# Shaping a minibinder for ribosomal protein uS10

A proline set in a loop marks one edge of a site that also spans a helix and neighbouring strands. The site belongs to our target, small ribosomal subunit protein uS10 from Campylobacter jejuni subsp. jejuni serotype O:23/36.

Target sequence: MERIRLKLKAYDHRVLDRTVAAIVEAVKRTGADIRGPIPMPTKIKRYTVLKSPHINKDSREQFEIRIHARMLDIVAATPDTVDSLTKLDLAPEVSVEVRAMGK

Starting minibinder, 70 residues: GPSLAEVTRELMSNPEYTVAERKRFFRRLIAAAMGEGASRKEAERIAFYITLEYLQALIDHKKRKKLANQ

Computed backbone of the complex, before any changes:
């Protein structure tokens, strides 16, 4: 039985969770089993910019960007399961990574 | 008959195949892999993994297409 792992990431957790729900519904219609979704730790990126190019040594700003992530596994996936996923209209704000688990 | 590499290249060259065309590609991938010595089960696993690579490419293509329409 083939197992697929999906990792989804987005800056907006509401869009992320809506996308996960759509994927779960599509996969369930094909009879495959879902494990998760599992919330992954939020990744925080921090970066510093100078406010002015001719300002002295202490002129800085720091920004945070939060990346939310969810993971889910599709167990007993078939080609029909994959086809159902190709039909989804996924929001471009959501990053989807598809991996075969093989076991 | 065509090699597994040739069938894979043909599949990956077009992100806009219909569902019916993709199902035919799945069968073609199995046949090509078996022609290169894979057992039926090995060929099915190979075809499935290639189909997942296609799914990833399709997701990326649809995302680019939506952004281009803005």
């Amino acid at each position: 039985m083939e197992r697929i792992r999906l990792k989804l990431k987005a800056y907006d957790h509401r869009v992320l969770d809506r996308t996960v729900a759509a994927i779960v519904e599509a996969v369930k219609r094909t009879g495959a089993d879902i494990r998760g979704p599992i919330p992954m730790p939020t990744k925080i990126k921090r970066y510093t910019v100078l406010k002015s190019p001719h300002i002295n040594k202490d002129s800085r700003e720091q920004f945070e960007i939060r990346i939310h992530a969810r993971m889910l596994d599709i167990v007993a996936a078939t080609p029909d399961t994959v086809d159902s996923l190709t039909k989804l209209d996924l929001a471009p704000e959501v990053s989807v990574e598809v991996r075969a688990m093989g076991k | 008959g065509p090699s597994l590499a040739e069938v894979t290249r043909e599949l990956m060259s077009n992100p806009e195949y219909t569902v019916a065309e993709r199902k035919r590609f799945f069968r073609r991938l199995i046949a090509a892999a078996m022609g290169e010595g894979a057992s039926r089960k090995e060929a099915e696993r190979i075809a499935f993994y290639i189909t997942l690579e296609y799914l990833q490419a399709l997701i990326d293509h649809k995302k680019r297409k939506k952004l281009a329409n803005q």

Every structure and binding effect here is computed, and none is measured. Each trial makes one or more swaps in the reference, meaning the best binder so far. Swaps carry forward only when their variant becomes the reference.

## Trial 1: R45H, F48N and K66H

These swaps replace two positive side chains and an aromatic ring in binder helix 3. The starting design has no reliable placement on the target, so its contacts are unknown. Is a gain, a loss or no change expected?

Prediction: Loss. The variant cannot be placed reliably either, leaving the cause open.

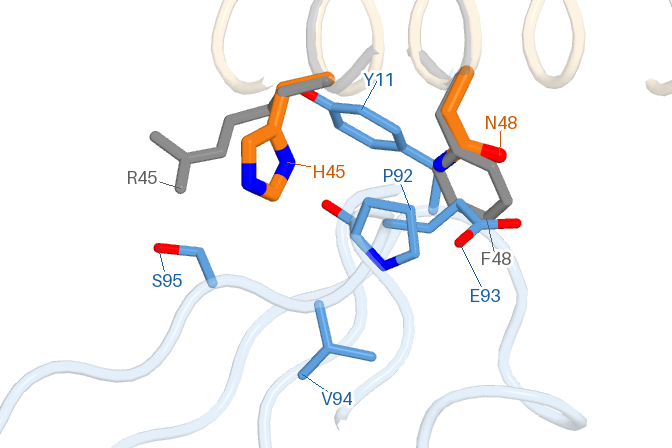
F48N and R45H near target Y11, P92 and V94, with the old binder laid onto the new pose, old side chains gray, new ones orange and target residues blue. Dashes in these pictures mark polar contacts in a single prediction; some don't hold up in repeat predictions, and the text doesn't count them.

## Trial 2: I59Q

A hydrophobic isoleucine in binder helix 3 becomes a polar glutamine. Which is predicted to bind more tightly, the variant or the reference?

Prediction: The reference. Neither docks convincingly, so contacts offer no explanation.

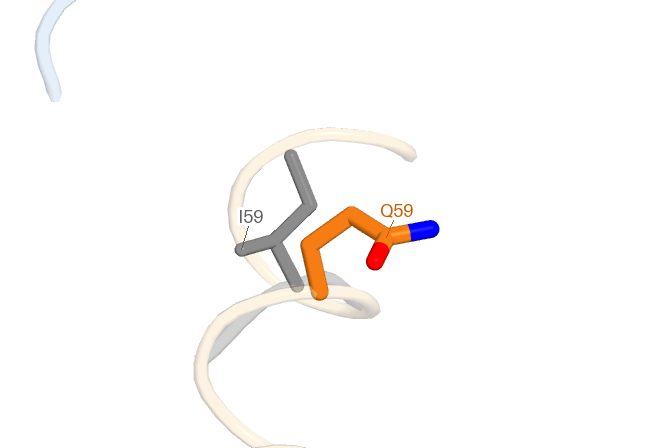
I59Q, with the old binder laid onto the new pose and no target residue near enough to draw.

## Trial 3: I59Q and K63R

The same glutamine now comes with a lysine-to-arginine swap one turn along the helix. What verdict would you give the pair?

Prediction: Unfavourable; modelled binding goes down. The binder's position stays uncertain, and adding arginine does not rescue the glutamine variant.

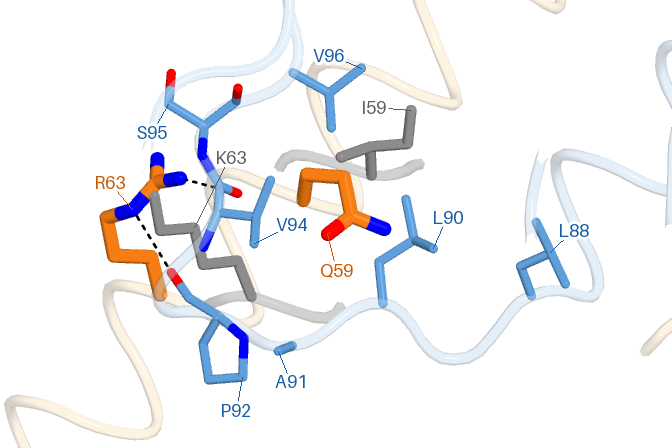
I59Q and K63R beside target L88, L90, P92 and V96.

## Trial 4: T51I

Binder T51, in helix 3, gives up its hydroxyl but keeps a branched shape. Gain, loss or no change from T51I?

Prediction: No change. The variant ranks about level and still lacks a dependable pose, so the reference stays.

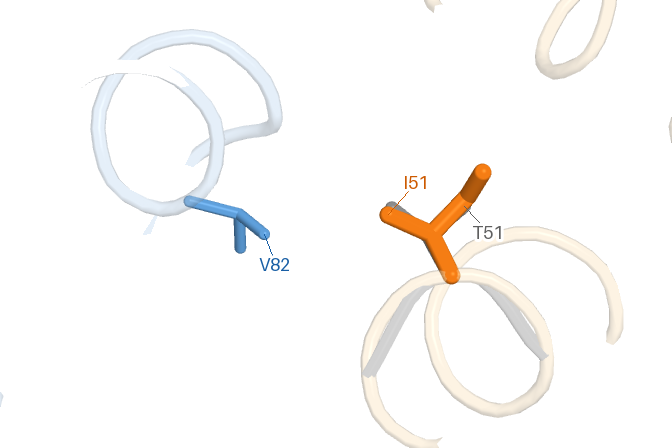
T51I beside target V82.

## Trial 5: L58A

This swap trims a leucine side chain in binder helix 3 to a methyl group. Which should bind more tightly in the model?

Prediction: The reference. With neither design securely placed, the loss cannot be traced to a contact.

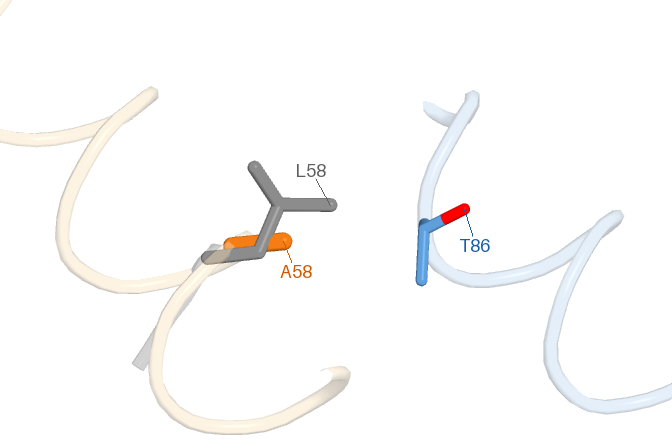
L58A beside target T86.

## Trial 6: L52V and K63R

In binder helix 3, L52 shortens to valine and K63 becomes arginine. Neither old residue has known partners. What is your verdict?

Prediction: Strongly favourable; computed binding goes far up, and this variant becomes the reference.

A credible pose appears. Binder V52 nestles against target I4, V98, R99 and A100. Binder R63 hydrogen-bonds to the backbone of target P92, the loop proline, and rests against it and S95. Valine may fit the strand surface better while arginine secures the loop, but the trial does not separate their contributions.

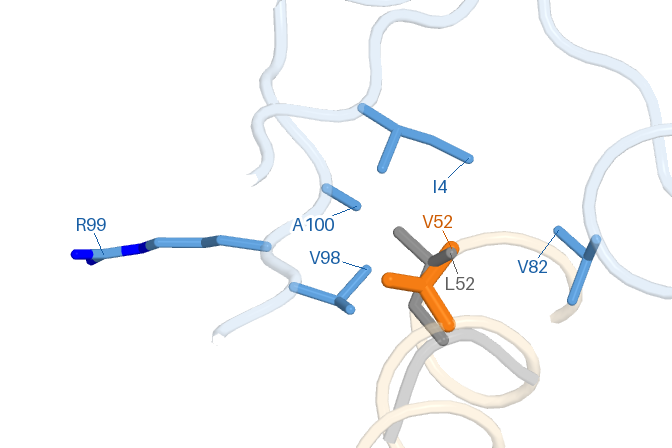
L52V among target I4, V82, V98, R99 and A100.

## Trial 7: V19S and T51L

Binder V19, in helix 2, lies against target D83, while binder T51 touches target V82. Gain, loss or no change from serine and leucine?

Prediction: A large gain, and both swaps carry forward.

Binder S19 hydrogen-bonds to target D83 and K87, and binder L51 meets target P79, although binder R45 loses its salt bridge to target E2. A hydroxyl plausibly suits charged neighbours, as leucine suits a proline ring. Either swap, or both, could be responsible.

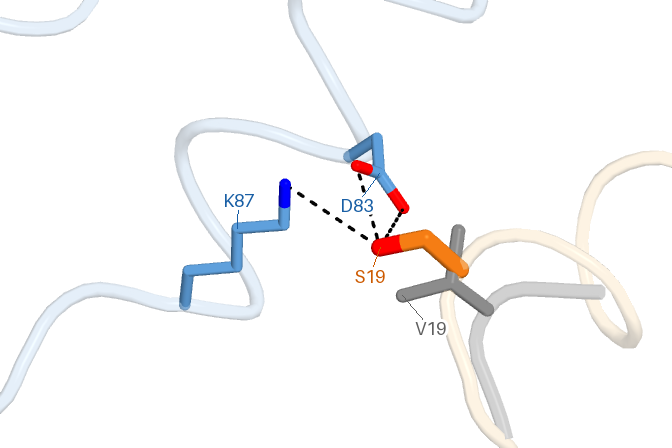
V19S beside target D83 and K87.

## Trial 8: I59Q

In this reference, binder I59 sits against target L90 and V96. Compare the glutamine variant with it: which is predicted to hold the target more tightly?

Prediction: The reference, by a wide margin.

Binder Q59 hydrogen-bonds to the backbone of target L85 but gives up the hydrophobic packing, and binder L51 leaves target P79. The new bond, even with salt bridges gained elsewhere, apparently fails to repay those losses in this setting.

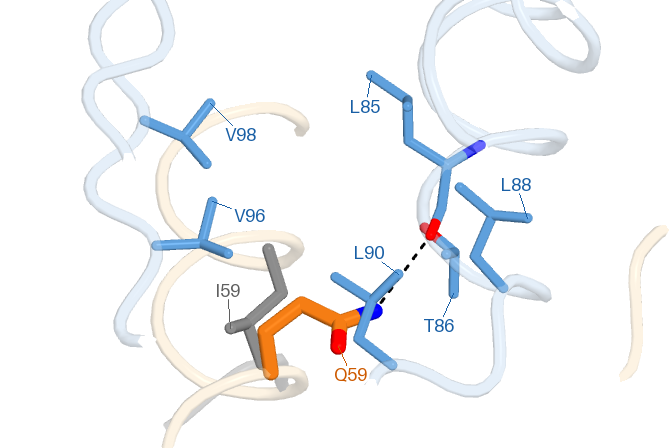
I59Q among target L85, L90 and V96.

## Trial 9: Y49N

Binder Y49, in helix 3, touches target A100 and hydrogen-bonds to the backbone of target G102. What verdict would you give the smaller asparagine?

Prediction: Mildly favourable; modelled binding edges up, and N49 joins the reference.

It still touches target A100, but the G102 bond goes, as does the bond from binder S19 to target K87. The contacts do not explain the gain, though they suggest the ring is dispensable.

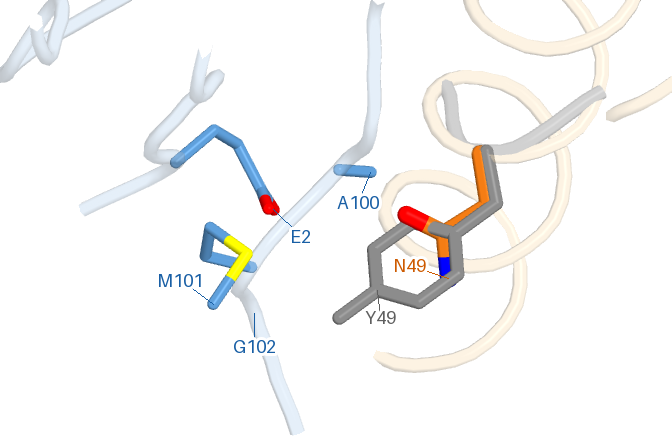
Y49N near target A100, M101 and G102.

## Trial 10: F26R and I59Q

Binder F26, in helix 2, leans on target P79, and binder I59 on target L90 and V96. Gain, loss or no change from making both polar?

Prediction: Loss.

Binder R26 still reaches target P79, and Q59 bonds to the target backbone at L85, T86 and L88. However, the isoleucine's packing disappears, and binder F48 parts from target T78 and P79. Reduced nonpolar contact may outweigh the added hydrogen bonds.

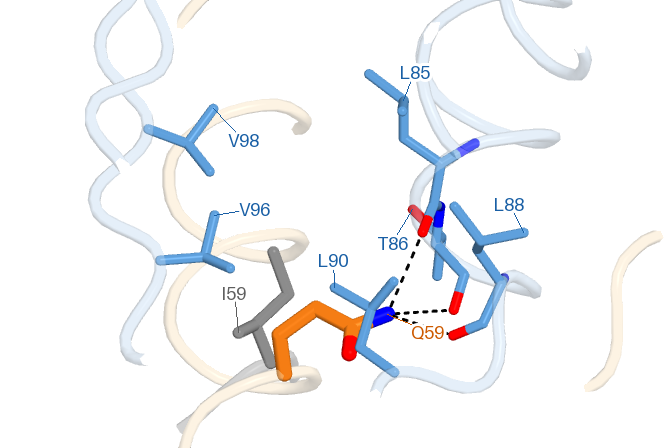
I59Q near target L85, T86, L88 and L90.

## Trial 11: F48Q and K66W

Binder F48 spreads across target E2, I4, A77, T78, P79 and V82. Binder K66 forms a salt bridge with target D89, bonds to the L90 backbone and touches P92. Is the variant or the reference expected to bind more tightly?

Prediction: The reference, by far.

Binder Q48 retains only target E2, and binder W66 only target P92. Stripping an aromatic anchor and a charge pair from opposite ends of the interface probably explains the drop, in unknown shares.

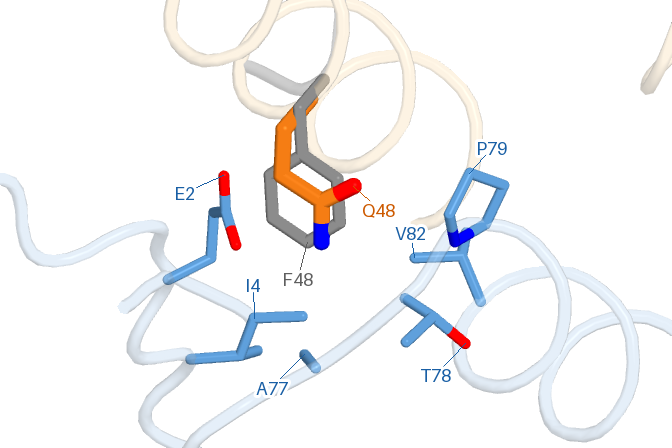
F48Q beside target E2, I4, A77, T78, P79 and V82.

## Trial 12: F48M and R63W

Binder F48 covers that same patch, while R63 bonds to the backbone of target P92 and touches P92 and S95. What is your verdict on methionine and tryptophan?

Prediction: Strongly unfavourable; computed binding falls steeply.

Binder M48 misses target I4, A77 and V82. Binder W63 engages target V94 and S95, but it and binder K66 and L67 all lose target P92. A flexible chain may be a poor substitute for the ring, and the loop may also be less well held.

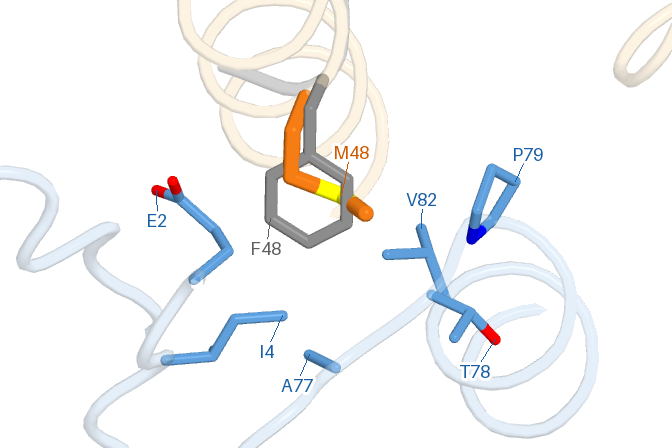
F48M near target E2, I4, T78, P79 and V82.

## Trial 13: T18S and I59Q

Binder T18 lies in a loop and has no consistent target partner, whereas I59 contacts target L90 and V96. Gain, loss or no change from this pair?

Prediction: A large loss.

Binder S18 likewise finds no steady partner, and Q59 trades packing for a bond to the backbone of target L85. That trade is a likely cost, though an indirect effect of the loop swap remains possible.

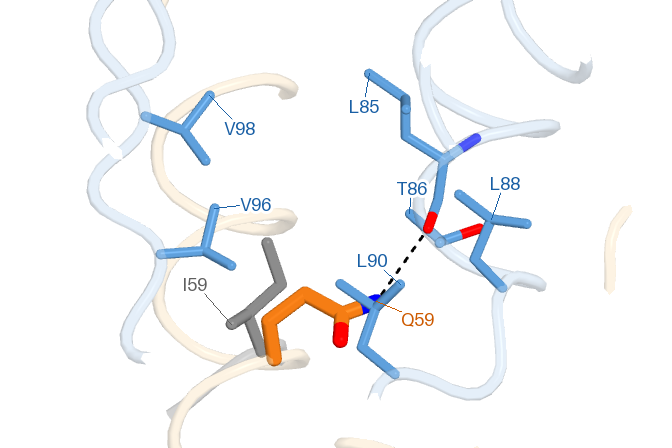
I59Q alongside target L85, L88, L90 and V96.

## Trial 14: R45D and V52T

Binder R45 touches target K103, and binder V52 sits on target I4, V98, R99 and A100. One swap reverses a charge, and the other replaces a methyl with a hydroxyl. Which design has the tighter predicted binding?

Prediction: The reference, by a long way.

Binder D45 lies near the similarly negative target E2, while binder T52 keeps only target I4 and A100. Charge repulsion and poorer hydrophobic packing could both contribute.

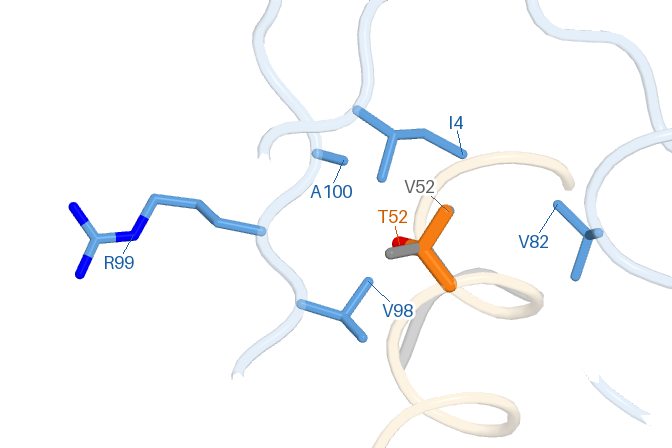
V52T among target I4, V98, R99 and A100.

## Trial 15: I59Q

Glutamine is tried alone in the reference carrying N49, where binder I59 still meets target L90 and V96. What verdict would you give it?

Prediction: Unfavourable; modelled binding declines.

Binder Q59, K62 and R63 gain bonds to the target backbone at L85, L88 and V94, respectively, while binder R22 loses its bond to target T86. With these neighbours, isoleucine's packing still seems worth more.

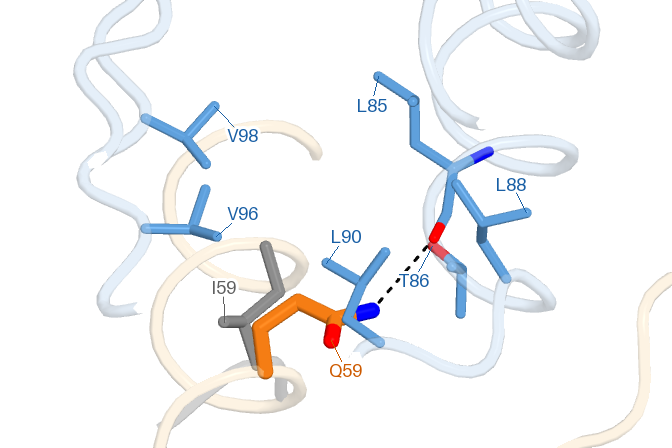
I59Q with target L85, T86, L90 and V96.

## Trial 16: N49W

Binder N49 rests against target A100. Gain, loss or no change from a bulky tryptophan?

Prediction: Loss.

Binder W49 reaches no new partner beyond target A100. Meanwhile, binder F48 loses target P79 and binder Q56 loses target E97. Since asparagine also edges out tyrosine, a large ring here may disturb the seating of the helix.

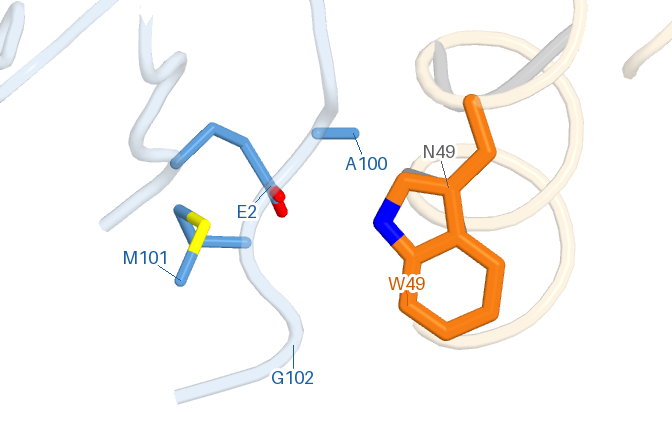
N49W near target E2, A100 and G102.

## Trial 17: L51F, L58A and I59Q

Along binder helix 3, L51 touches target P79, L58 touches target T86, and I59 touches target L90 and V96. Which is predicted to bind more tightly, the triple variant or the reference?

Prediction: The variant, slightly. It becomes the reference with all three swaps.

Binder F51 settles on target V82. Binder A58 only grazes target T86, which binder Y54 now contacts. Binder Q59 bonds to the target backbone at L85, T86 and L88 while also lying against L90.

L58A and I59Q each lose alone in earlier references, so context appears to matter. The smaller alanine might let glutamine combine bonding with packing, or phenylalanine might offset their costs. No single swap can take the credit.

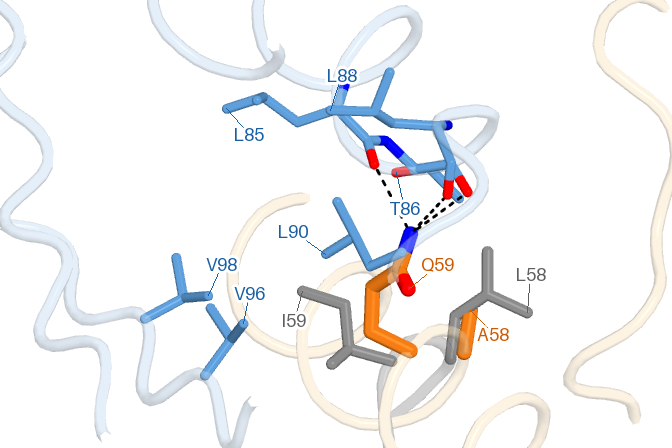
I59Q and L58A beside target L85, T86, L88 and L90.

## Trial 18: F48Y and V52L

Binder F48 contacts target E2, I4, A77, T78 and V82, and binder V52 contacts target I4, V98, R99 and A100. What is your verdict on enlarging both a little?

Prediction: Strongly unfavourable; computed binding drops sharply.

The binder no longer has a trustworthy placement, so new contacts cannot be read. Both old residues meet target I4, and that shared surface may lack room for an added hydroxyl, a longer side chain or both.

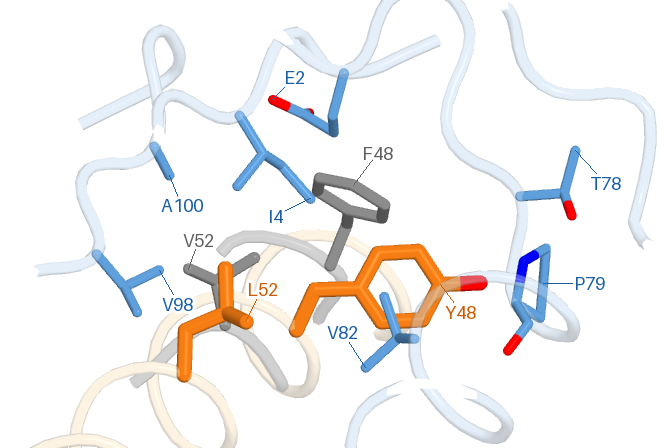
F48Y and V52L near target I4, V82, V98 and A100.

## Trial 19: Q56N and L67D

In binder helix 3, Q56 bonds to the target backbone at V96 and V98 and touches E97, while L67 covers target P92. Gain, loss or no change from a shorter amide and an acid?

Prediction: Loss.

Binder N56 holds only target V98, and binder D67 scarcely reaches target P92. Binder R63 also loses its bonds to the target backbone. Asparagine may be too short to bridge the strand positions, and aspartate is probably a poor partner for proline's nonpolar ring.

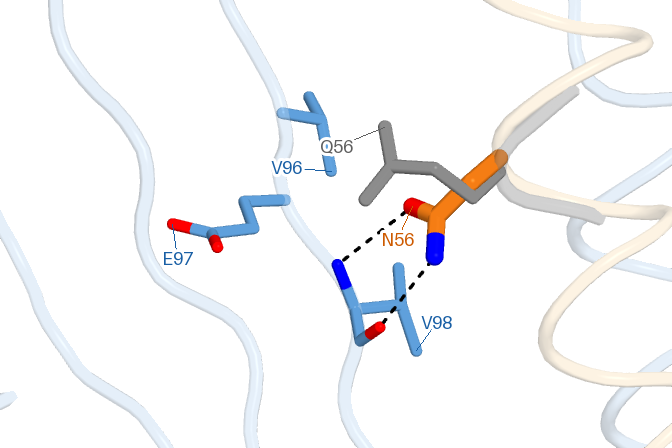
Q56N beside target V96, E97 and V98.

## The resulting design: V19S, Y49N, T51F, L52V, L58A, I59Q and K63R

The best design overall is the variant from trial 17, whose predicted binding is far better than the start's.

Final sequence: GPSLAEVTRELMSNPEYTSAERKRFFRRLIAAAMGEGASRKEAERIAFNIFVEYLQAAQDHKRRKKLANQ

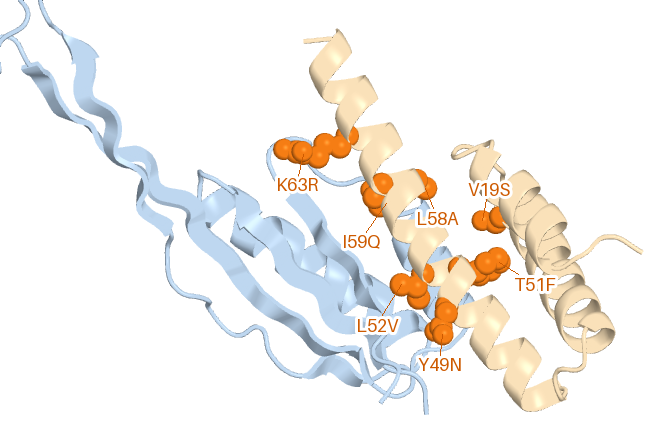
The whole final complex, with the target pale blue, the binder pale orange and side chains that differ from the start shown as orange spheres.

## What this target wants from a binder

The predictions favour an interface carried mainly by binder helix 3, with a closely fitted hydrophobic core. Phenylalanine at binder position 48 covers the patch around target I4, A77 and V82, and a compact valine at 52 fits the strands. Binder F51 and L55 extend this core over target V82, with L55 also reaching target L85, T86 and V98.

Further along, the models favour long polar side chains that reach the target backbone: binder Q56 for the strand, and K62, R63 and K66 for the helix end and loop. Binder K66 also pairs with target D89, while nonpolar binder L67 covers target P92. Binder position 59 depends on context, with isoleucine preferred except when glutamine arrives together with F51 and A58.

From binder helix 2, S19 and R22 offer a hydroxyl and a positive charge to target D83, and F26 lies on target P79.

The predictions argue against large rings at binder position 49. With less certainty, because these swaps come in pairs, they also discourage replacing binder F48, putting a longer or polar side chain at 52, shortening Q56, placing tryptophan at 63 or 66, and introducing an acid at 45 or 67.